Scientist: The target is the chemotaxis protein CheW from Negativicutes: MEGKMRDDLQVVVFYLGKEEYALPIMKVQEINKIEQLTKMPHTPDFMEGIIKLRGQIIPVIDMKKRFKMKVSAETENSRIVVVDFKGQIVGLMVDGVAEVVHLEHENIEAPPAVSKLDTQYVKGLGKKDGRLLVLLDIDGLFTGKEADDLKKANG

The starting minibinder is: NIKEFLIEVLFRILLGGEDGIEVVRELMKEYKVPISEIVLYNIVIQVRKLKANLEKELGFPEDEEEQKKFFRKFLEENKEKAVKELKKIVENQ

The predicted pose of the binder on its target:
């Protein structure tokens, strides 16, 4: 067995409230400030609006609303993490970006089996420097209907 | 200066195996480059994605020295192009 560090995962770490979440770096396009967010009518509760990014209109999702967490006011540390969701560009509104790091395979655990919540979007739990990171599966983040609604917002 | 800073970021991440934001923060201080946190994150993101794409495209060897040889050759041939792309991040922020 010649297992190598090849199973390691590079992630962008961000905050939702005081908890830390992580996304695989290959799914992240860029990080932006929250500027010129435009509300759209008849959007799902989790969809905050749209932004125009280099001529492209992309939907912006409030991740705290998506996860049904306590919603707090936007701060100067709030960011939009622009991601690739199944080939389309989506903005994730988060409370801040903590860092970009790698997680070694041995520090990634399966999510607790006791979870009764919709966990199709949790890939695992990462441990880094005494911190616990909720590792997300971006492709599981939205259902088929939700994904269709996001495509309509991209135009 | 920005160009020298960006070249070193490319070398450290591609050749040195360094992958954290802390490396780029240290280089920012060393080269006295005043960039925002957003620019710093976006530079790191793009360099890490470049590394991952190179590994994927080349069917990457498991030997670390062979890895470094490929990345060194890439840098010899492409660093100016790579720096030009990274400079866009600095200029658009």
């Amino acid at each position: 067995m010649e297992g190598k560090m090849r199973d390691d995962l590079q992630v962008v770490v961000f905050y939702l409230g005081k908890e830390e979440y992580a996304l695989p770096i290959m799914k992240v396009q860029e990080i932006n400030k929250i500027e010129q967010l435009t509300k759209m009518p008849h959007t799902p509760d989790f969809m905050e609006g749209i932004i125009k990014l280099r001529g492209q209109i992309i939907p912006v999702i409030d991740m705290k609303k998506r996860f049904k967490m306590k919603v707090s006011a936007e701060t100067e540390n709030s960011r939009i993490v622009v991601v690739d969701f199944k080939g389309q560009i989506v903005g994730l509104m988060v409370d801040g970006v903590a860092e970009v790091v790698h997680l070694e395979h041995e520090n990634i655990e399966a999510p607790p089996a006791v979870s009764k919540l919709d966990t199709q979007y949790v890939k695992g739990l990462g441990k880094k420097d005494g911190r616990l990171l909720v590792l997300l599966d971006i492709d599981g983040l939205f259902t088929g209907k939700e994904a269709d609604d996001l495509k309509k917002a991209n135009g | 200066n920005i160009k020298e800073f960006l070249i070193e970021v490319l070398f450290r991440i591609l050749l040195g195996g360094e992958d954290g934001i802390e490396v780029v923060r240290e280089l920012m201080k060393e080269y006295k480059v005043p960039i925002s946190e957003i620019v710093l994150y976006n530079i790191v993101i793009q360099v890490r994605k470049l590394k991952a794409n190179l590994e994927k495209e080349l069917g990457f060897p498991e030997d670390e020295e062979e890895q470094k040889k490929f990345f060194r050759k890439f840098l010899e041939e492409n660093k100016e192009k790579a720096v030009k792309e990274l400079k866009k991040i600095v200029e658009n922020q």

How does it sit?

Colleague: Mostly through its third helix, which lies against target strands and loops around Ile31 and Val100 and reaches the target's helical Ile25 and Met26. Every structure and binding outcome here is computed, not measured.

Scientist: The first trial combines R48Y, K49L and E62Y. On helix 3, Arg48 hydrogen-bonds to target Gln10, and Lys49 to the target's Val28 backbone. The binder's loop residue Glu62 lies near target Glu2. Is this a better binder?

Colleague: No, it is predicted to be poorer. Tyr48 and Leu49 still touch the target, Tyr62 makes no steady contact, and the pose shifts. Losing both hydrogen bonds may contribute.

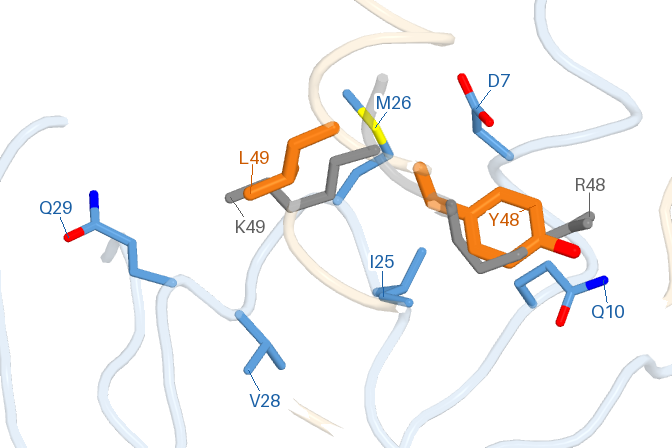
K49L and R48Y near target Gln10, Ile25, Met26 and Val28, with old side chains gray, new ones orange and target residues blue. In every panel, a dashed line is a polar contact in that particular model; a bond that most other predictions lack is treated as absent in the text.

Scientist: What happens to affinity with I21T? Ile21, on helix 2, only grazes target Val100.

Colleague: Predicted affinity rises, and this becomes the working design. Thr21 packs against target Glu99 and Val100, with a backbone-to-backbone hydrogen bond to Val100. The smaller side chain probably lets the backbones approach.

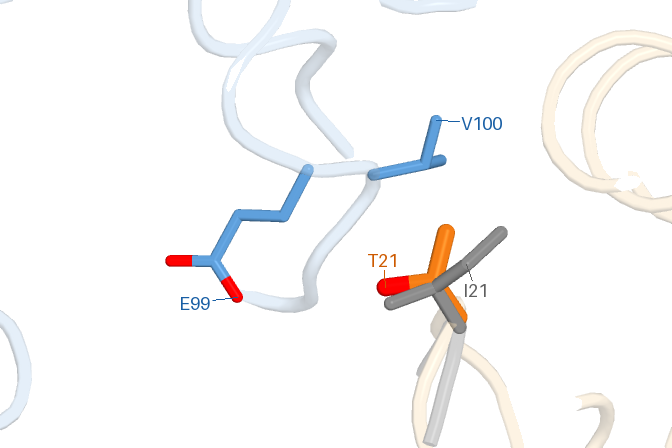
I21T beside target Glu99 and Val100.

Scientist: Do N42R, Q46R and K49M leave binding intact? The old residues hydrogen-bond to the target backbone at Ile31, Gln29 and Val28, respectively.

Colleague: No, predicted binding is far worse, and no reliable pose emerges. Disturbing three backbone anchors at once is a plausible cause.

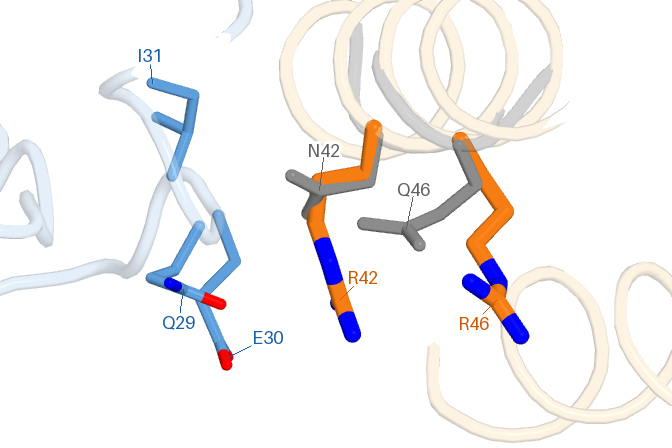
N42R and Q46R, overlaid on the earlier pose, near target Gln29, Glu30 and Ile31.

Scientist: Would E37D, Y41F and E62D be a step backward? Neither glutamate has a steady contact now. Tyr41 lies against target Val97, Ala98 and Glu99, hydrogen-bonding to the first two backbones.

Colleague: No, a predicted step forward, and all three are kept. Asp37, on helix 3, forms a salt bridge with target Arg79, Phe41 keeps the packing without the hydroxyl, and Asp62 stays unengaged. The bridge may help, but no change is isolated.

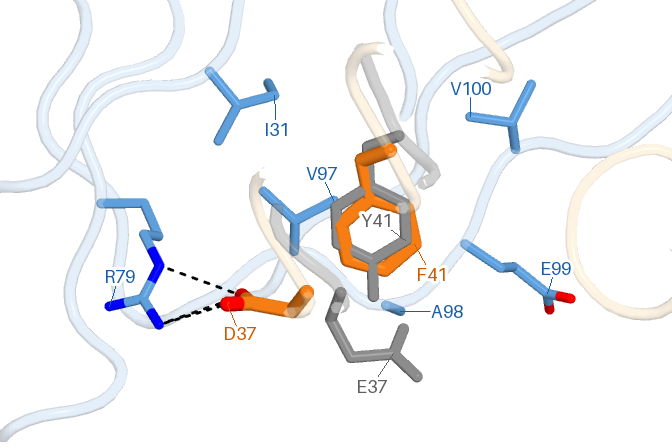
Y41F and E37D with target Arg79, Val97, Ala98 and Glu99.

Scientist: Do E18R, I45K and A52L improve affinity? The binder's Glu18 is free in a loop, Ile45 sits against target Val12, Ile25 and Ile31, and Ala52 brushes target Met26.

Colleague: No, predicted affinity drops sharply. Arg18 pairs with target Glu104 and Leu52 gains packing, but the Asp37 bridge and the Thr21 and Gln46 hydrogen bonds vanish. Lys45 turns toward target Gln29, perhaps because the hydrophobic patch disfavors its charge.

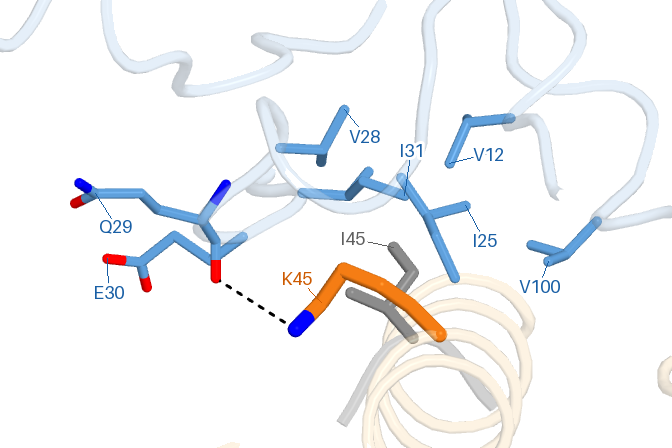
I45K among target Val12, Ile25, Gln29 and Ile31.

Scientist: Is R48Y alone a better binder than the working design? Arg48 bonds to target Gln10 and leans on Ile25.

Colleague: No, they are predicted to be on par, so Arg48 stays. Tyr48 lies against target Gln10, Ile25 and Val100, apparently trading a hydrogen bond for packing. That suggests the first trial's loss involves its other changes.

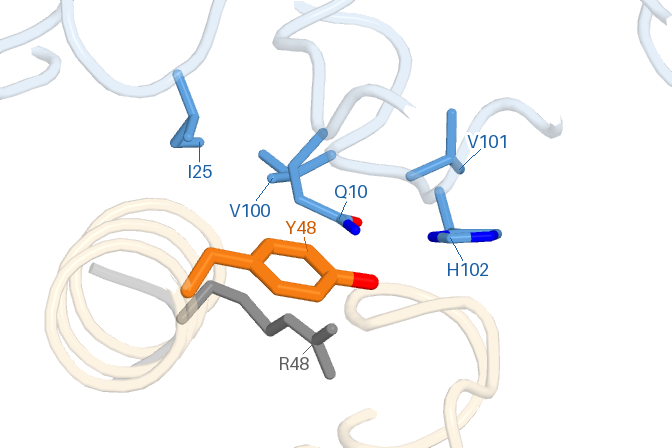
R48Y with target Gln10, Ile25 and Val100.

Scientist: What does N42L do to affinity? Asn42 contacts target Glu30 and Ile31 and hydrogen-bonds to the Ile31 backbone.

Colleague: Predicted affinity falls steeply, with no dependable pose. Leucine is similar in size but its side chain cannot hydrogen-bond, so the asparagine's amide is probably a key anchor.

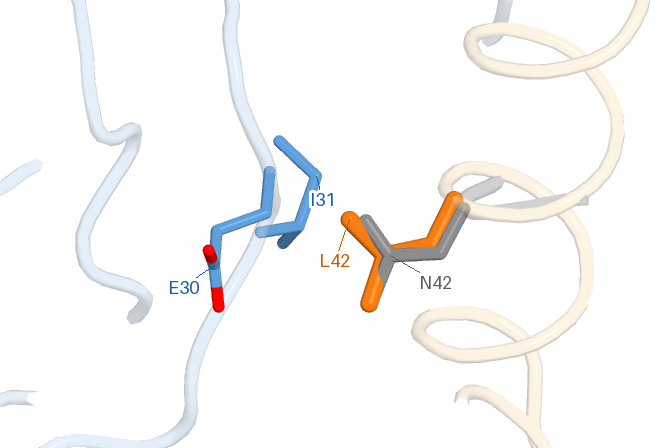
N42L, overlaid on the earlier pose, beside target Glu30 and Ile31.

Scientist: Should I expect I38A, Q46S and R48Y to alter binding? Ile38 rests on target Lys33 and Arg79, Gln46 bonds to the target's Gln29 backbone, and Arg48 to target Gln10.

Colleague: Predicted binding is essentially intact, and the working design stays. Ala38 touches target Ile31, Ser46 loses steady contact, and Tyr48 packs as before. The Gln46 bond seems dispensable here.

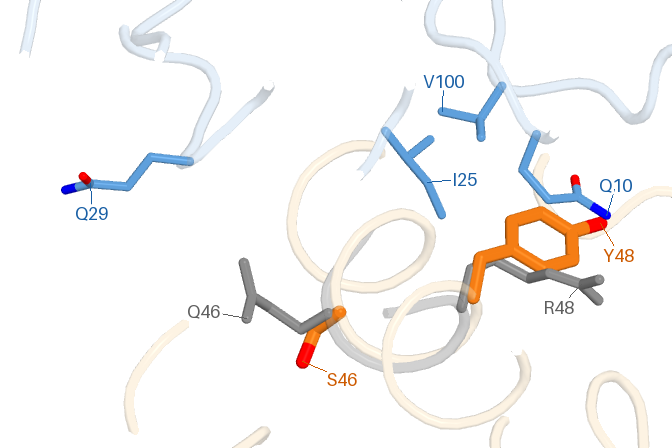
R48Y and Q46S near target Gln10, Ile25, Gln29 and Val100.

Scientist: Are F41T, Q46I and K49F a step backward? Phe41 covers target Val97 through Glu99, while Gln46 and Lys49 hold the target backbone at Gln29 and Val28.

Colleague: Yes, predicted binding worsens greatly, and the pose is uncertain. Losing the ring at 41 or the Lys49 bond could matter, though the causes cannot be separated.

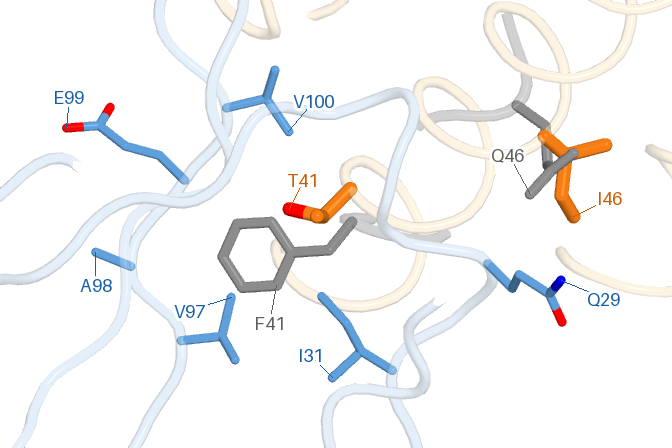
F41T and Q46I near target Gln29, Val97, Ala98 and Glu99.

Scientist: Do N42H, R48L and N53D improve affinity? Asn42 bonds to the target's Ile31 backbone, Arg48 to target Gln10, and Asn53 skims target Met26.

Colleague: No, modelled affinity drops a long way. His42 touches only target Glu30, Leu48 packs without hydrogen bonding, and Asp53 remains marginal. Given N42L, the missing Ile31 bond is a likely contributor.

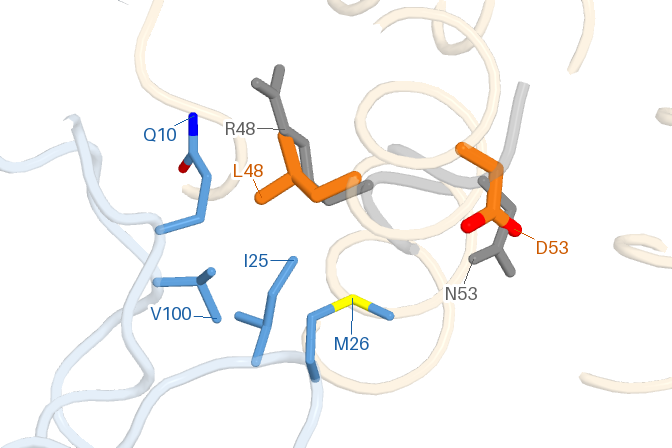
R48L and N53D near target Gln10, Ile25 and Met26.

Scientist: Does I38Q make a better binder? Ile38 lies against target Lys33 and Arg79.

Colleague: No, a poorer one in the prediction. Gln38 touches target Ile31 and Asn32 and bonds to the Lys33 backbone, but the Asp37 salt bridge disappears. The new bond may not repay that loss.

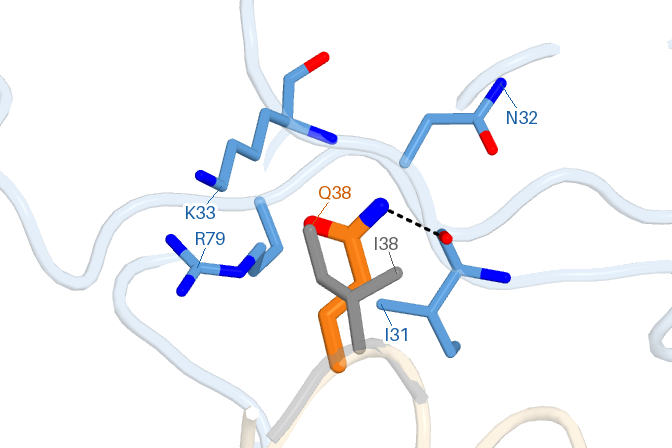
I38Q among target Ile31, Asn32, Lys33 and Arg79.

Scientist: What happens to affinity with K32G, V44L and R48Y? The binder's Lys32 is in a loop without steady contact, Val44 touches target Val100, and Arg48 meets target Gln10 and Ile25.

Colleague: Computed affinity rises, and all three are carried forward. Gly32 stays unengaged, Leu44 and Tyr48 both meet target Val100, and Ile45 trades target Val12 for Val28 and Glu30. Since R48Y alone is neutral, the gain presumably needs another change, perhaps leucine filling space beside the ring.

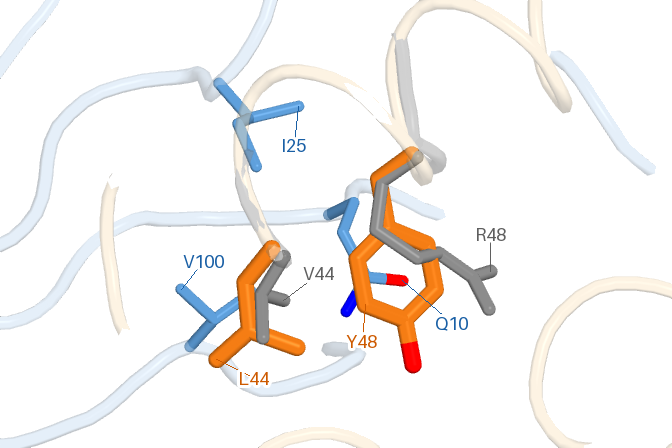
R48Y and V44L with target Gln10, Ile25 and Val100.

Scientist: Do I2V, D37I and F71L leave binding intact? Ile2 and Phe71, on helices 1 and 4, have no steady target contact, and Asp37 pairs with target Arg79.

Colleague: They change it for the worse, by prediction. Ile37 hardly reaches the arginine, and the other two remain unengaged. The lost salt bridge is the simplest explanation.

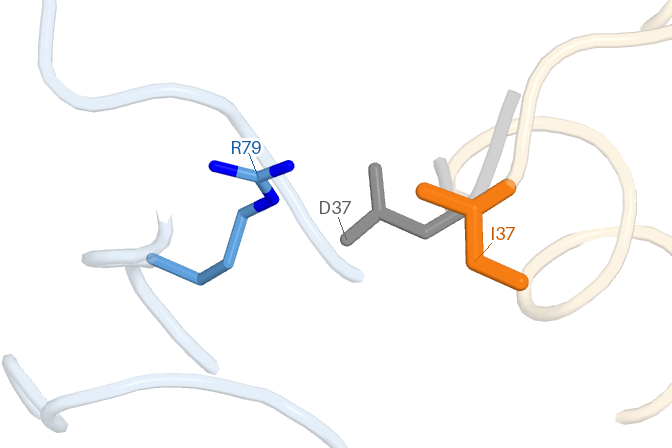
D37I beside target Arg79.

Scientist: Would F41Y, I45W and Y48L be a step backward? Phe41 covers target Val97 through Glu99, Ile45 nestles by target Ile25 and Ile31, and Tyr48 spans target Gln10, Ile25 and Val100.

Colleague: Yes, a large predicted one, with no trustworthy pose. Tyr41 is accommodated in the starting design, so I suspect an oversized Trp45, the lost ring at 48, or both.

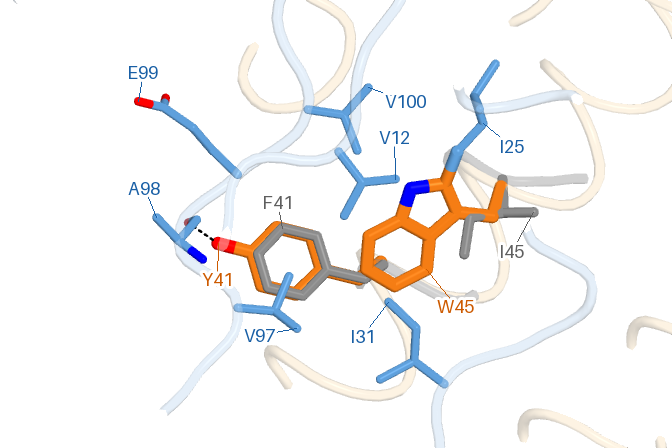
I45W and F41Y near target Val12, Ile25, Ile31 and Val97 through Val100.

Scientist: Do D37E, L44F and Y48F improve affinity? Asp37 pairs with target Arg79, and Leu44 and Tyr48 share target Val100.

Colleague: No, predicted affinity plunges. Glu37 makes no bridge, Phe44 reaches target Ile25, Phe48 leaves Val100, and Thr21 loses its backbone bond. The bulkier Phe44 may displace its neighbors, and charge alone seems insufficient at 37.

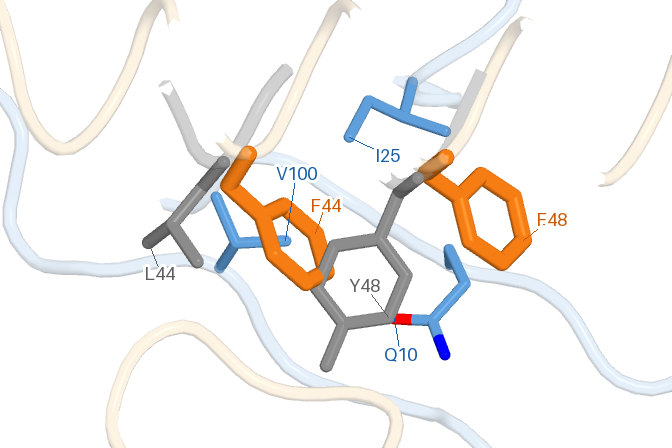
Y48F and L44F with target Gln10, Ile25 and Val100.

Scientist: Do I13V, T21Q and L50F give a better binder? Ile13 and Leu50, on helices 1 and 3, lack steady target contacts. Thr21 touches target Glu99 and bonds to the Val100 backbone.

Colleague: No, it is predicted to be poorer. Gln21 keeps both interactions, and the other two stay off the target, so the contacts do not explain the decline.

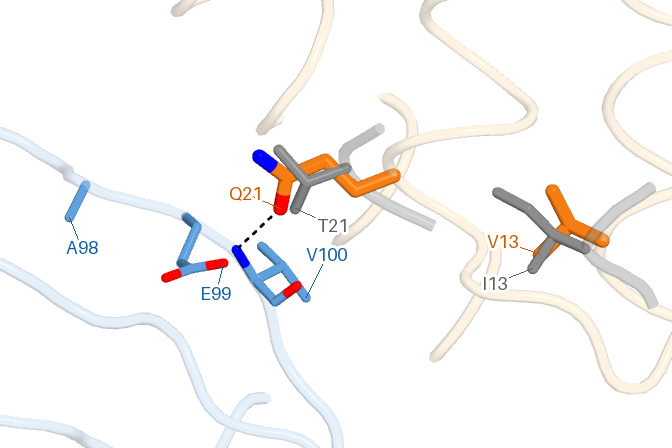
T21Q and I13V, with target Ala98, Glu99 and Val100.

Scientist: Which design is best overall?

Colleague: The one carrying I21T, K32G, E37D, Y41F, V44L, R48Y and E62D. It is predicted to bind far better than the start, with a confidently modelled interface.

Its sequence is: NIKEFLIEVLFRILLGGEDGTEVVRELMKEYGVPISDIVLFNILIQVYKLKANLEKELGFPDDEEEQKKFFRKFLEENKEKAVKELKKIVENQ

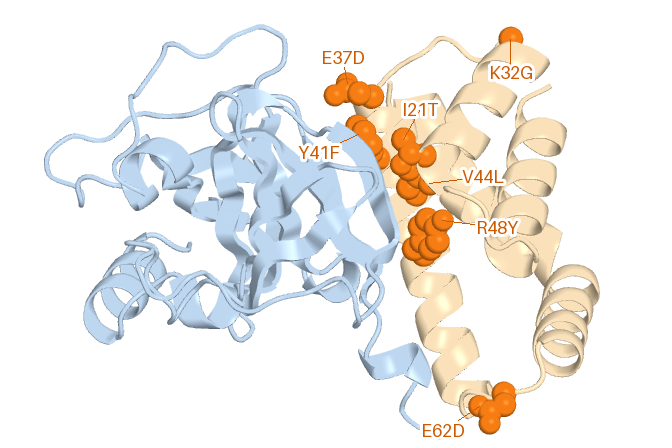
The final complex, with the target pale blue, the binder pale orange and side chains that differ from the start as orange spheres.

Scientist: What does this target want from a binder?

Colleague: The predictions favor a helix combining hydrophobic packing with polar anchors. Asn42 bonding to the target's Ile31 backbone is the clearest requirement. Asp37 suits target Arg79, supported by nonpolar Ile38, and Thr21 suits a close backbone approach to target Val100. The packing comes from an aromatic ring at 41, a medium hydrophobic side chain at 45, and Leu44 with Tyr48 over target Val100. Lys49 is worth keeping, though its evidence comes from combined changes, while position 46 tolerates serine.

The predictions argue against replacing Asn42 or disturbing the Asp37 bridge and, more tentatively, against charge or great bulk at 45 and an aromatic ring at 44.